Designing an antibody Fv against a BrnT family toxin

The target is a BrnT family toxin from Pseudomonadota: MEIEFDSDKRDKTLTERGMDFARAGEVFAGRHFTAEDTREDYSEPRHITVGKLDGRMVVMVWTPRGEARRIISMRKANEREQARYAHRLD

The starting heavy and light variable domains are: VH: EVQLVQSGAEVKKPGSSVKVSCKASGGSFSSSSVSWVRQAPGQGLEWMGGILQAFGAENYAQKFQGRVTITADESTSTAYMELSSLRSEDTAVYYCARKDQEPISPRSLEQSWGQGTLVTVSS VL: NFMLTQPHSVSESPGKTVTISCTRSSGGGGFRHMYWYQQRPGSAPTTVIYRGKNRASGVPDRFSGSIDSSSNSASLTISGLKTEDEADYYCQSRVGDFVFDVFGGGTKLTVL

The two are predicted to dock like this:
């Protein structure tokens, strides 16, 4: 699976949140679930994936690019999300 | 290909409740969202609510708030819609519709429909 | 919240082209998540177009969807009309939370 991202946004997210877009492939390789992001009328399809990175629950927003997946954002799941979703990731 | 099979027609008295089931044959709801839509005789499609169980997300049309409950059981690949305090104007065909949220699926984000369930409310 | 407005009915002759509009009542959202459904008499709806312009599996290529963001609208176009295309057509959009849908009132297409 090929992972794409904006390098400036990746560097900023890594610095500010400790989350590396380049490691998104590890999240997709583990247990995860995905839904279309319909919160806004985006110019292209966006997806929200909940999974794990280094044993921590993470939330990613991404869009398809042919066979690649372009990562738009990555963050740690909040405590409500962790409580709600933990059993779906076991 | 996943098919949606709904429970059979029901005849109900005013004031009672109905619970309609929608089973995904040959698949599951773990990566799907399910909407419930009804159609009164001679009328258009009316959205009632929907669920995405994996995200704990559920929403209801304001008209049905407080009377409708939508649930899903991933172990049986079945979604449910329960409508309470039935009235004669609730007589309609009730449809489930499923959207595959799996991004790589050939049918990703396409929506499929169940066959419909007639609920008749009469005294 | 917003509404989706469709013409109540449209008609056209076999072999011709018809366009059914679906207009959002307020600006901004929903048109990229637009769906089109066909419902023949006595049958469940079937999906024709998903996400604005993508044809569902098995749908003939004479059906096409388009989005005009400048007019807050989407359109279903059916070329080479056949008598079997006579049906009700509904637009639907999803916005906000993952499972919040808005339906248009439906358009009866008559092929004369």
């Amino acid at each position: 699976m090929e992972i794409e991202f904006d390098s400036d946004k990746r560097d900023k997210t890594l610095t500010e949140r400790g989350m590396d877009f380049a490691r998104a492939g590890e999240v997709f390789a583990g247990r995860h679930f995905t839904a279309e992001d319909t919160r806004e009328d985006y110019s292209e399809p966006r997806h929200i994936t909940v999974g794990k990175l280094d044993g921590r629950m993470v939330v990613m927003v991404w869009t398809p690019r042919g066979e690649a997946r372009r990562i738009i954002s990555m963050r740690k799941a909040n405590e409500r999300e962790q409580a709600r979703y933990a059993h779906r990731l076991d | 290909e996943v098919q949606l099979v709904q429970s059979g027609a029901e005849v109900k008295k005013p004031g009672s409740s109905v619970k309609v089931s929608c089973k995904a044959s040959g698949g599951s709801f773990s990566s799907s969202s399910v909407s419930w839509v009804r159609q009164a005789p001679g009328q258009g499609l009316e959205w009632m609510g929907g669920i995405l169980q994996a995200f704990g997300a559920e929403n209801y049309a304001q008209k049905f708030q407080g009377r409708v409950t939508i649930t899903a059981d991933e172990s049986t690949s079945t979604a449910y819609m329960e409508l309470s305090s039935l009235r004669s104007e609730d007589t309609a065909v009730y449809y489930c519709a499923r959207k595959d949220q799996e991004p790589i699926s050939p049918r990703s984000l396409e929506q499929s429909w169940g066959q419909g369930t007639l609920v008749t409310v009469s005294s | 919240n917003f509404m989706l407005t469709q013409p109540h009915s449209v008609s056209e002759s076999p072999g011709k082209t018809v366009t059914i509009s679906c207009t959002r009542s307020s600006g901004g959202g929903g048109f990229r998540h637009m769906y089109w459904y066909q419902q023949r008499p006595g049958s469940a709806p079937t999906t024709v177009i998903y996400r604005g312009k993508n044809r569902a599996s098995g749908v003939p290529d004479r059906f096409s969807g388009s989005i005009d963001s400048s007019s807050n609208s989407a359109s279903l176009t059916i070329s080479g009309l056949k008598t079997e295309d006579e049906a009700d057509y509904y637009c639907q959009s999803r916005v906000g939370d993952f499972v919040f849908d808005v339906f248009g009132g439906g358009t009866k297409l008559t092929v004369l």

All structures and outcomes here are model predictions, and none has been checked by experiment. Numbering runs sequentially along each chain. Antibody residues are marked heavy or light, and unmarked residues belong to the target.

The site centers on strands carrying Phe33, Ala35, Ile48 and Val50, a nonpolar patch initially covered by heavy Phe55. Nearby, Glu36 forms salt bridges with heavy Lys99 and light Arg51. The heavy chain also reaches a helix bearing Arg84, Tyr85 and Arg88, while the light chain meets the loop from Asp37 to Pro45. Each candidate is built on and compared with the parent sequence, the best design so far.

The first candidate, light F31N with light F98N, scores level with the parent sequence and is set aside. Light position 31 grazes Asp41 either way, while light Asn98 gives up packing against Glu36 and Ile48. Neither aromatic ring seems essential in this background.

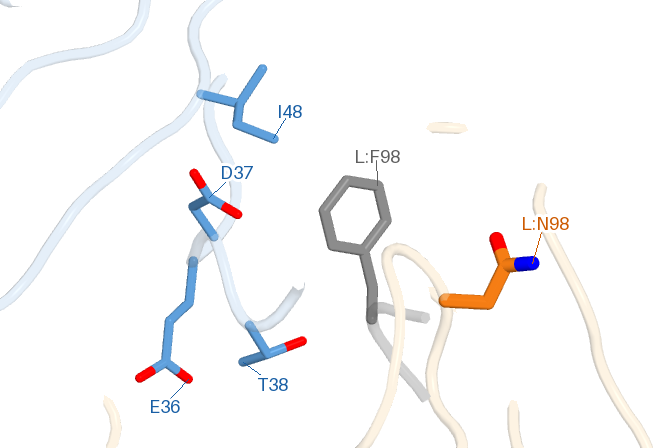
Light F98N is shown with the old side chain gray, the new one orange, and target Glu36, Asp37, Thr38 and Ile48 blue. Here and below, any dashes link polar atoms that lie close in one sampled model; the text goes by what most predictions agree on, which may be fewer bonds.

Light G30K with light G96E underperforms in silico. Light Gly30 brushes Asp41, and light Gly96 makes backbone hydrogen bonds with Thr38 and Arg39. Added side chains may crowd this close approach, but the candidate cannot be placed reliably on the target.

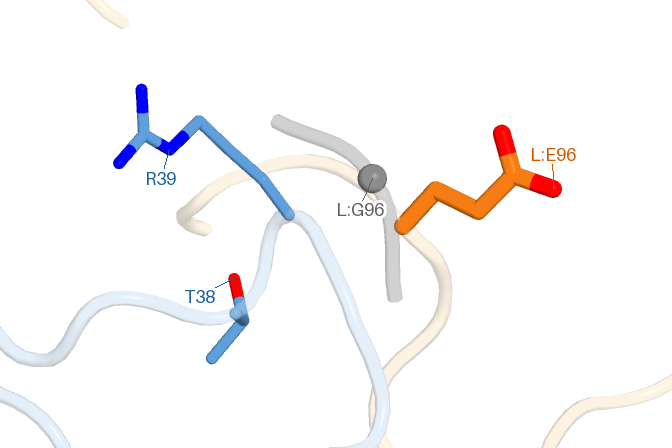
Light G96E is shown beside target Thr38 and Arg39.

Heavy G56K with light G29L gives a poorer predicted binder, with an uncertain binding mode. Heavy Gly56 lies at the edge of Arg84 and Tyr85, and light Gly29 skims Asp41. A lysine beside an arginine could cause repulsion, although either swap may be responsible.

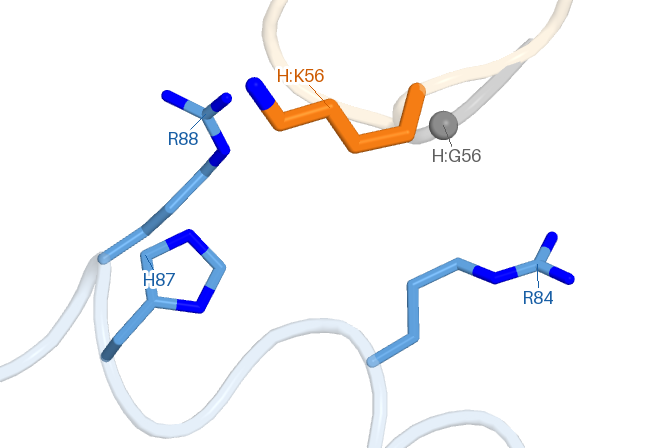
Heavy G56K is laid onto the earlier pose, near target Arg84, His87 and Arg88.

Heavy A54V with light D97N leaves predicted affinity about unchanged, so the parent sequence stays. Heavy Val54 keeps the contact with Phe33 and also reaches Arg88, to no evident benefit. Light position 97 remains marginal to Thr38.

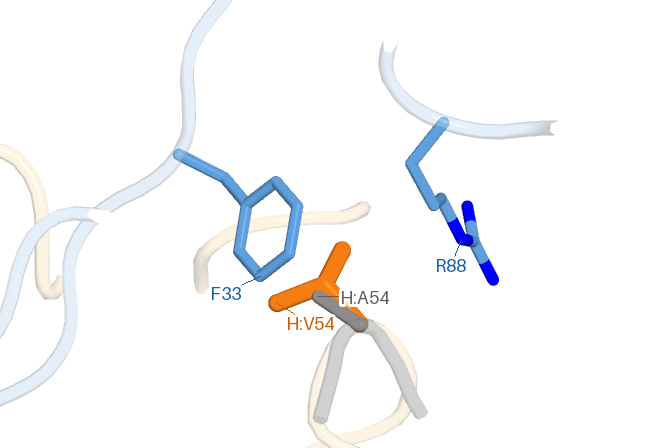
Heavy A54V appears with target Phe33 and Arg88.

Heavy G56D alone is expected to enhance affinity. Where glycine only skirts Arg84 and Tyr85, heavy Asp56 forms a salt bridge with Arg88. A carboxylate plausibly complements this basic helix, which also fits the poorer result with lysine. This candidate becomes the parent sequence.

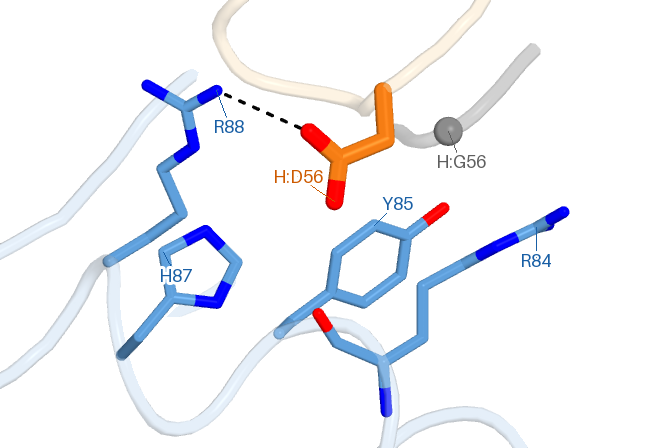
Heavy G56D is shown with target Arg84, Tyr85, His87 and Arg88.

Light R94H with light F98H scores below the parent sequence. Beforehand, light Arg94 rests against Thr38, and light Phe98 against Ala35 and Ile48. Histidines may cover these surfaces less well, but no dependable complex emerges to show it.

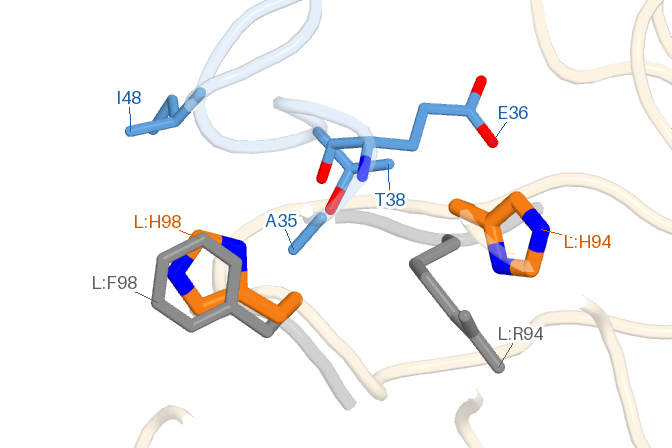
Light F98H and R94H appear with target Ala35, Glu36, Thr38 and Ile48.

Heavy F55Y is computed to be strongly unfavorable. Heavy Phe55 nestles among Phe33, Thr34, Ala35, Ile48, Val50 and Tyr85, whereas the tyrosine version has no trustworthy placement. The only addition is a hydroxyl, which probably lacks room or a hydrogen-bond partner in this largely nonpolar pocket.

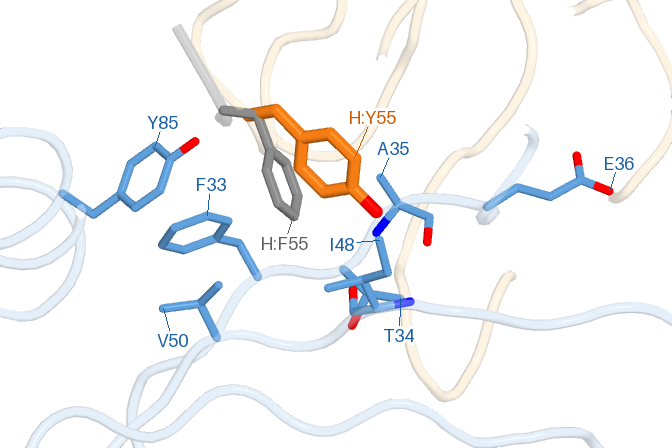
Heavy F55Y is laid onto the earlier pose, among target Phe33, Ala35, Ile48, Val50 and Tyr85.

Heavy I104P with light R32Y scores far above the parent sequence, and both swaps are carried forward. Light Arg32 hydrogen-bonds to Asp41 and Tyr42, whereas light Tyr32 lies along Tyr42, Ser43, Glu44 and Pro45, suggesting that a ring suits this loop. Heavy position 104 has no lasting target contact either way, yet proline may reshape its loop: heavy Glu102 gains a hydrogen bond to His32 as heavy Pro103 leaves His47 and Trp62. Neither swap can be credited alone.

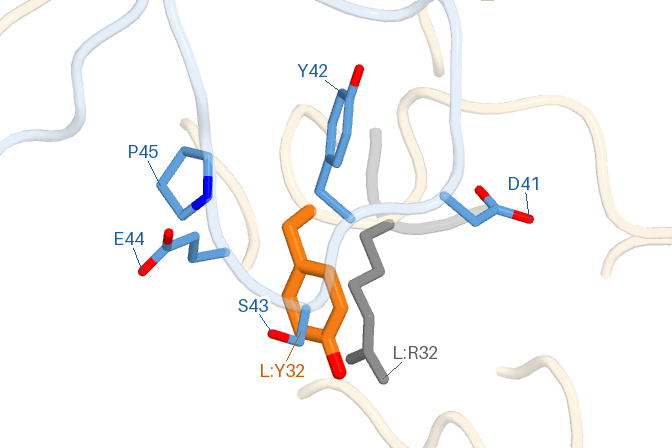
Light R32Y is shown along target Asp41 through Pro45.

Light D97S is expected to reduce affinity. Light Asp97 only brushes Arg39, and light Ser97 gains a bond from its backbone to Thr38. Across the interface, however, heavy Phe55 and heavy Asp56 lose backbone bonds to Arg84, and heavy Phe55 leaves Tyr85. These distant losses may outweigh the local gain.

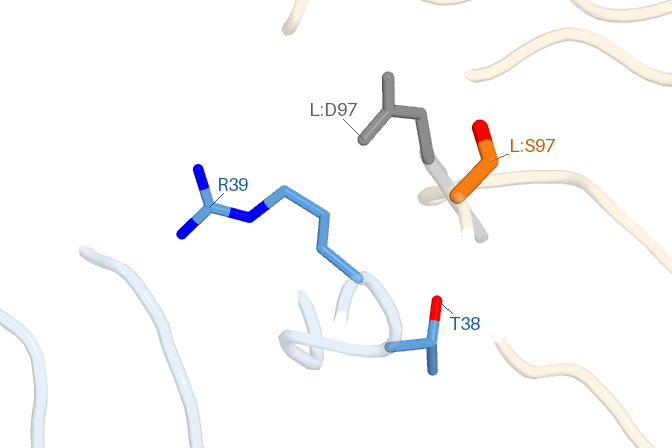
Light D97S appears beside target Thr38 and Arg39.

The candidate with light G30Q and light H33Y is a poorer predicted binder. Light Gln30 adds hydrogen bonds to the backbone of Thr38 and Glu40. Light Tyr33 gains one to the Asp37 backbone but loses histidine's bond to Glu36 and its packing against Pro45. The contacts do not clearly explain why this trade falls short.

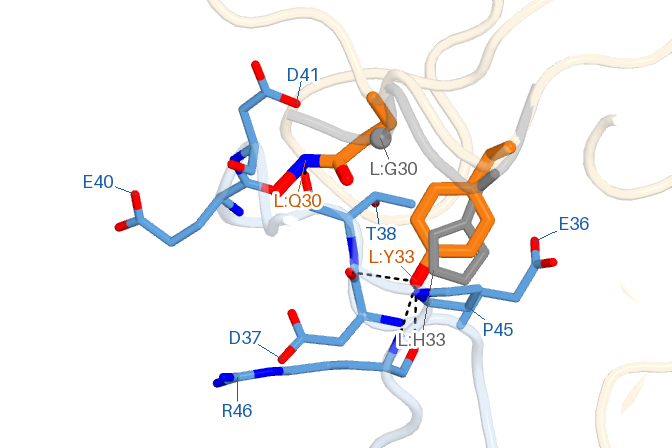
Light H33Y and G30Q are shown with target Glu36, Asp37, Thr38, Glu40, Pro45 and Arg46.

Heavy L52P with heavy A57G underperforms by a wide margin in silico and yields no convincing complex. The original residues only graze Ala35 and Arg84, respectively, but they flank heavy Phe55 and heavy Asp56. Proline restricts a backbone and glycine loosens it, so the pair may distort the loop presenting those side chains.

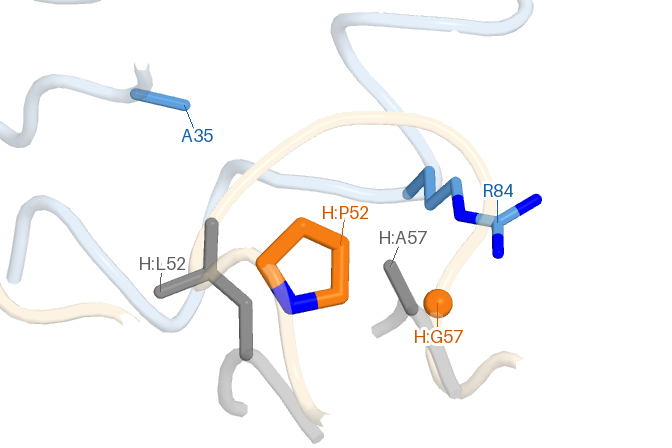
Heavy L52P and A57G appear with target Ala35 and Arg84.

Heavy Q101H with light Y32H outperforms the parent sequence in silico and replaces it. Heavy His101 keeps glutamine's bond to the Glu36 backbone, shifts its packing from Thr34 to Ala35, and bonds through its own backbone to His47. Light His32 moves off Glu44 and Pro45 to engage Asp41, retaining Tyr42 and Ser43. Heavy Ser31 also picks up Thr34. Compact polar rings may suit both sites, though their contributions cannot be separated.

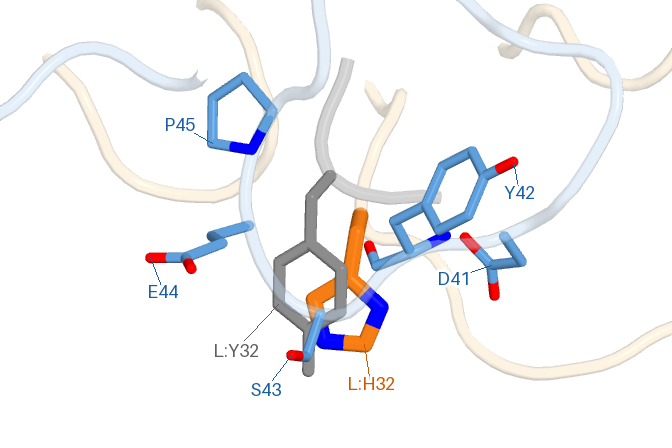
Light Y32H is shown against target Asp41 through Pro45.

Heavy E102G with light H33Y is computed to be unfavorable. Heavy Glu102 hydrogen-bonds to His32 and Thr34, lies against Trp62 and forms a salt bridge with Arg69, all of which glycine forfeits. Light Tyr33 adds packing against Glu36 and Pro45, apparently too little to compensate.

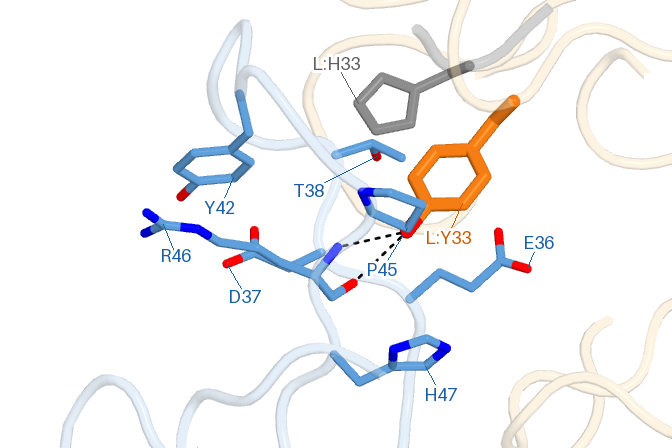
Light H33Y appears with target Glu36, Thr38, Pro45 and Arg46.

Heavy H101S with light H32R scores below the parent sequence. Heavy Ser101 keeps the bond to His47 but loses the one to the Glu36 backbone, and heavy Lys99 loses its salt bridge to Glu36. Light Arg32 trades packing against Asp41 and Tyr42 for bonds to the target backbone. A looser heavy-chain hold on Glu36 is one possible cause.

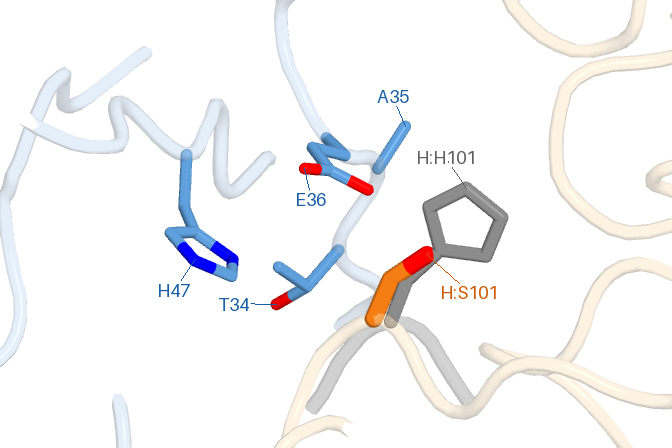
Heavy H101S is shown with target Thr34, Ala35, Glu36 and His47.

Heavy S31E with heavy Q53H is expected to reduce affinity sharply. Heavy His53 adds contact with Arg88, but heavy Glu31 loses serine's packing and hydrogen bond at Thr34. Bonds from heavy Phe55 to Arg84 and heavy His101 to His47 also vanish, suggesting that the larger residues unsettle the heavy chain's fit.

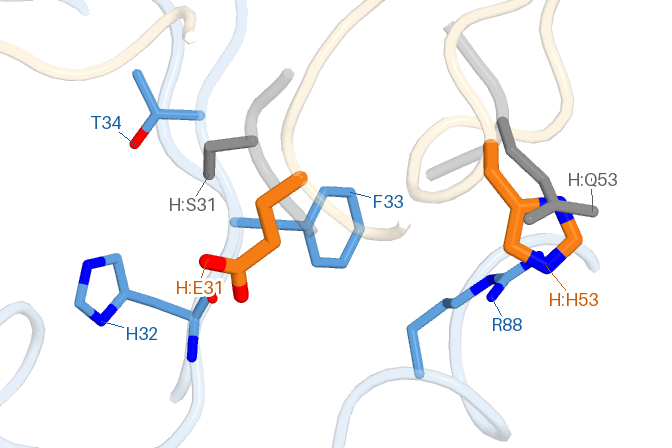
Heavy Q53H and S31E appear with target His32, Phe33, Thr34 and Arg88.

The best design overall carries heavy G56D, Q101H and I104P plus light R32H, and scores far above the start with a confidently modelled interface: VH: EVQLVQSGAEVKKPGSSVKVSCKASGGSFSSSSVSWVRQAPGQGLEWMGGILQAFDAENYAQKFQGRVTITADESTSTAYMELSSLRSEDTAVYYCARKDHEPPSPRSLEQSWGQGTLVTVSS VL: NFMLTQPHSVSESPGKTVTISCTRSSGGGGFHHMYWYQQRPGSAPTTVIYRGKNRASGVPDRFSGSIDSSSNSASLTISGLKTEDEADYYCQSRVGDFVFDVFGGGTKLTVL

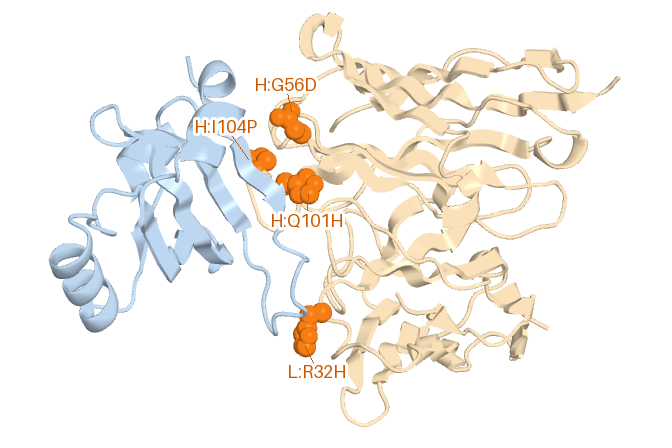
The final complex has the target in pale blue, the binder in pale orange, and side chains that differ from the start as orange spheres.

For this target, the predictions favor phenylalanine at heavy 55 on the nonpolar strand patch, surrounded by complementary charges. Acidic side chains at heavy 56 and 74 meet the helix bearing Arg84 and Arg88, heavy Glu102 meets Arg69, and heavy Lys99 and light Arg51 pair with Glu36. Small residues, heavy Ser31 and light Gly96, bond to the target backbone. Histidines at heavy 101 and light 32 and proline at heavy 104 are also favored, though only on the evidence of paired swaps.

The predictions argue most directly against tyrosine at heavy 55 and serine at light 97. Paired swaps also caution against lysine at heavy 56, tyrosine at light 33, stripping heavy Glu102 of its side chain, enlarging heavy Ser31 or the light-chain loop glycines, and altering the backbone around heavy Phe55. An extra contact is not enough by itself, so each swap has to be judged across the whole modelled interface.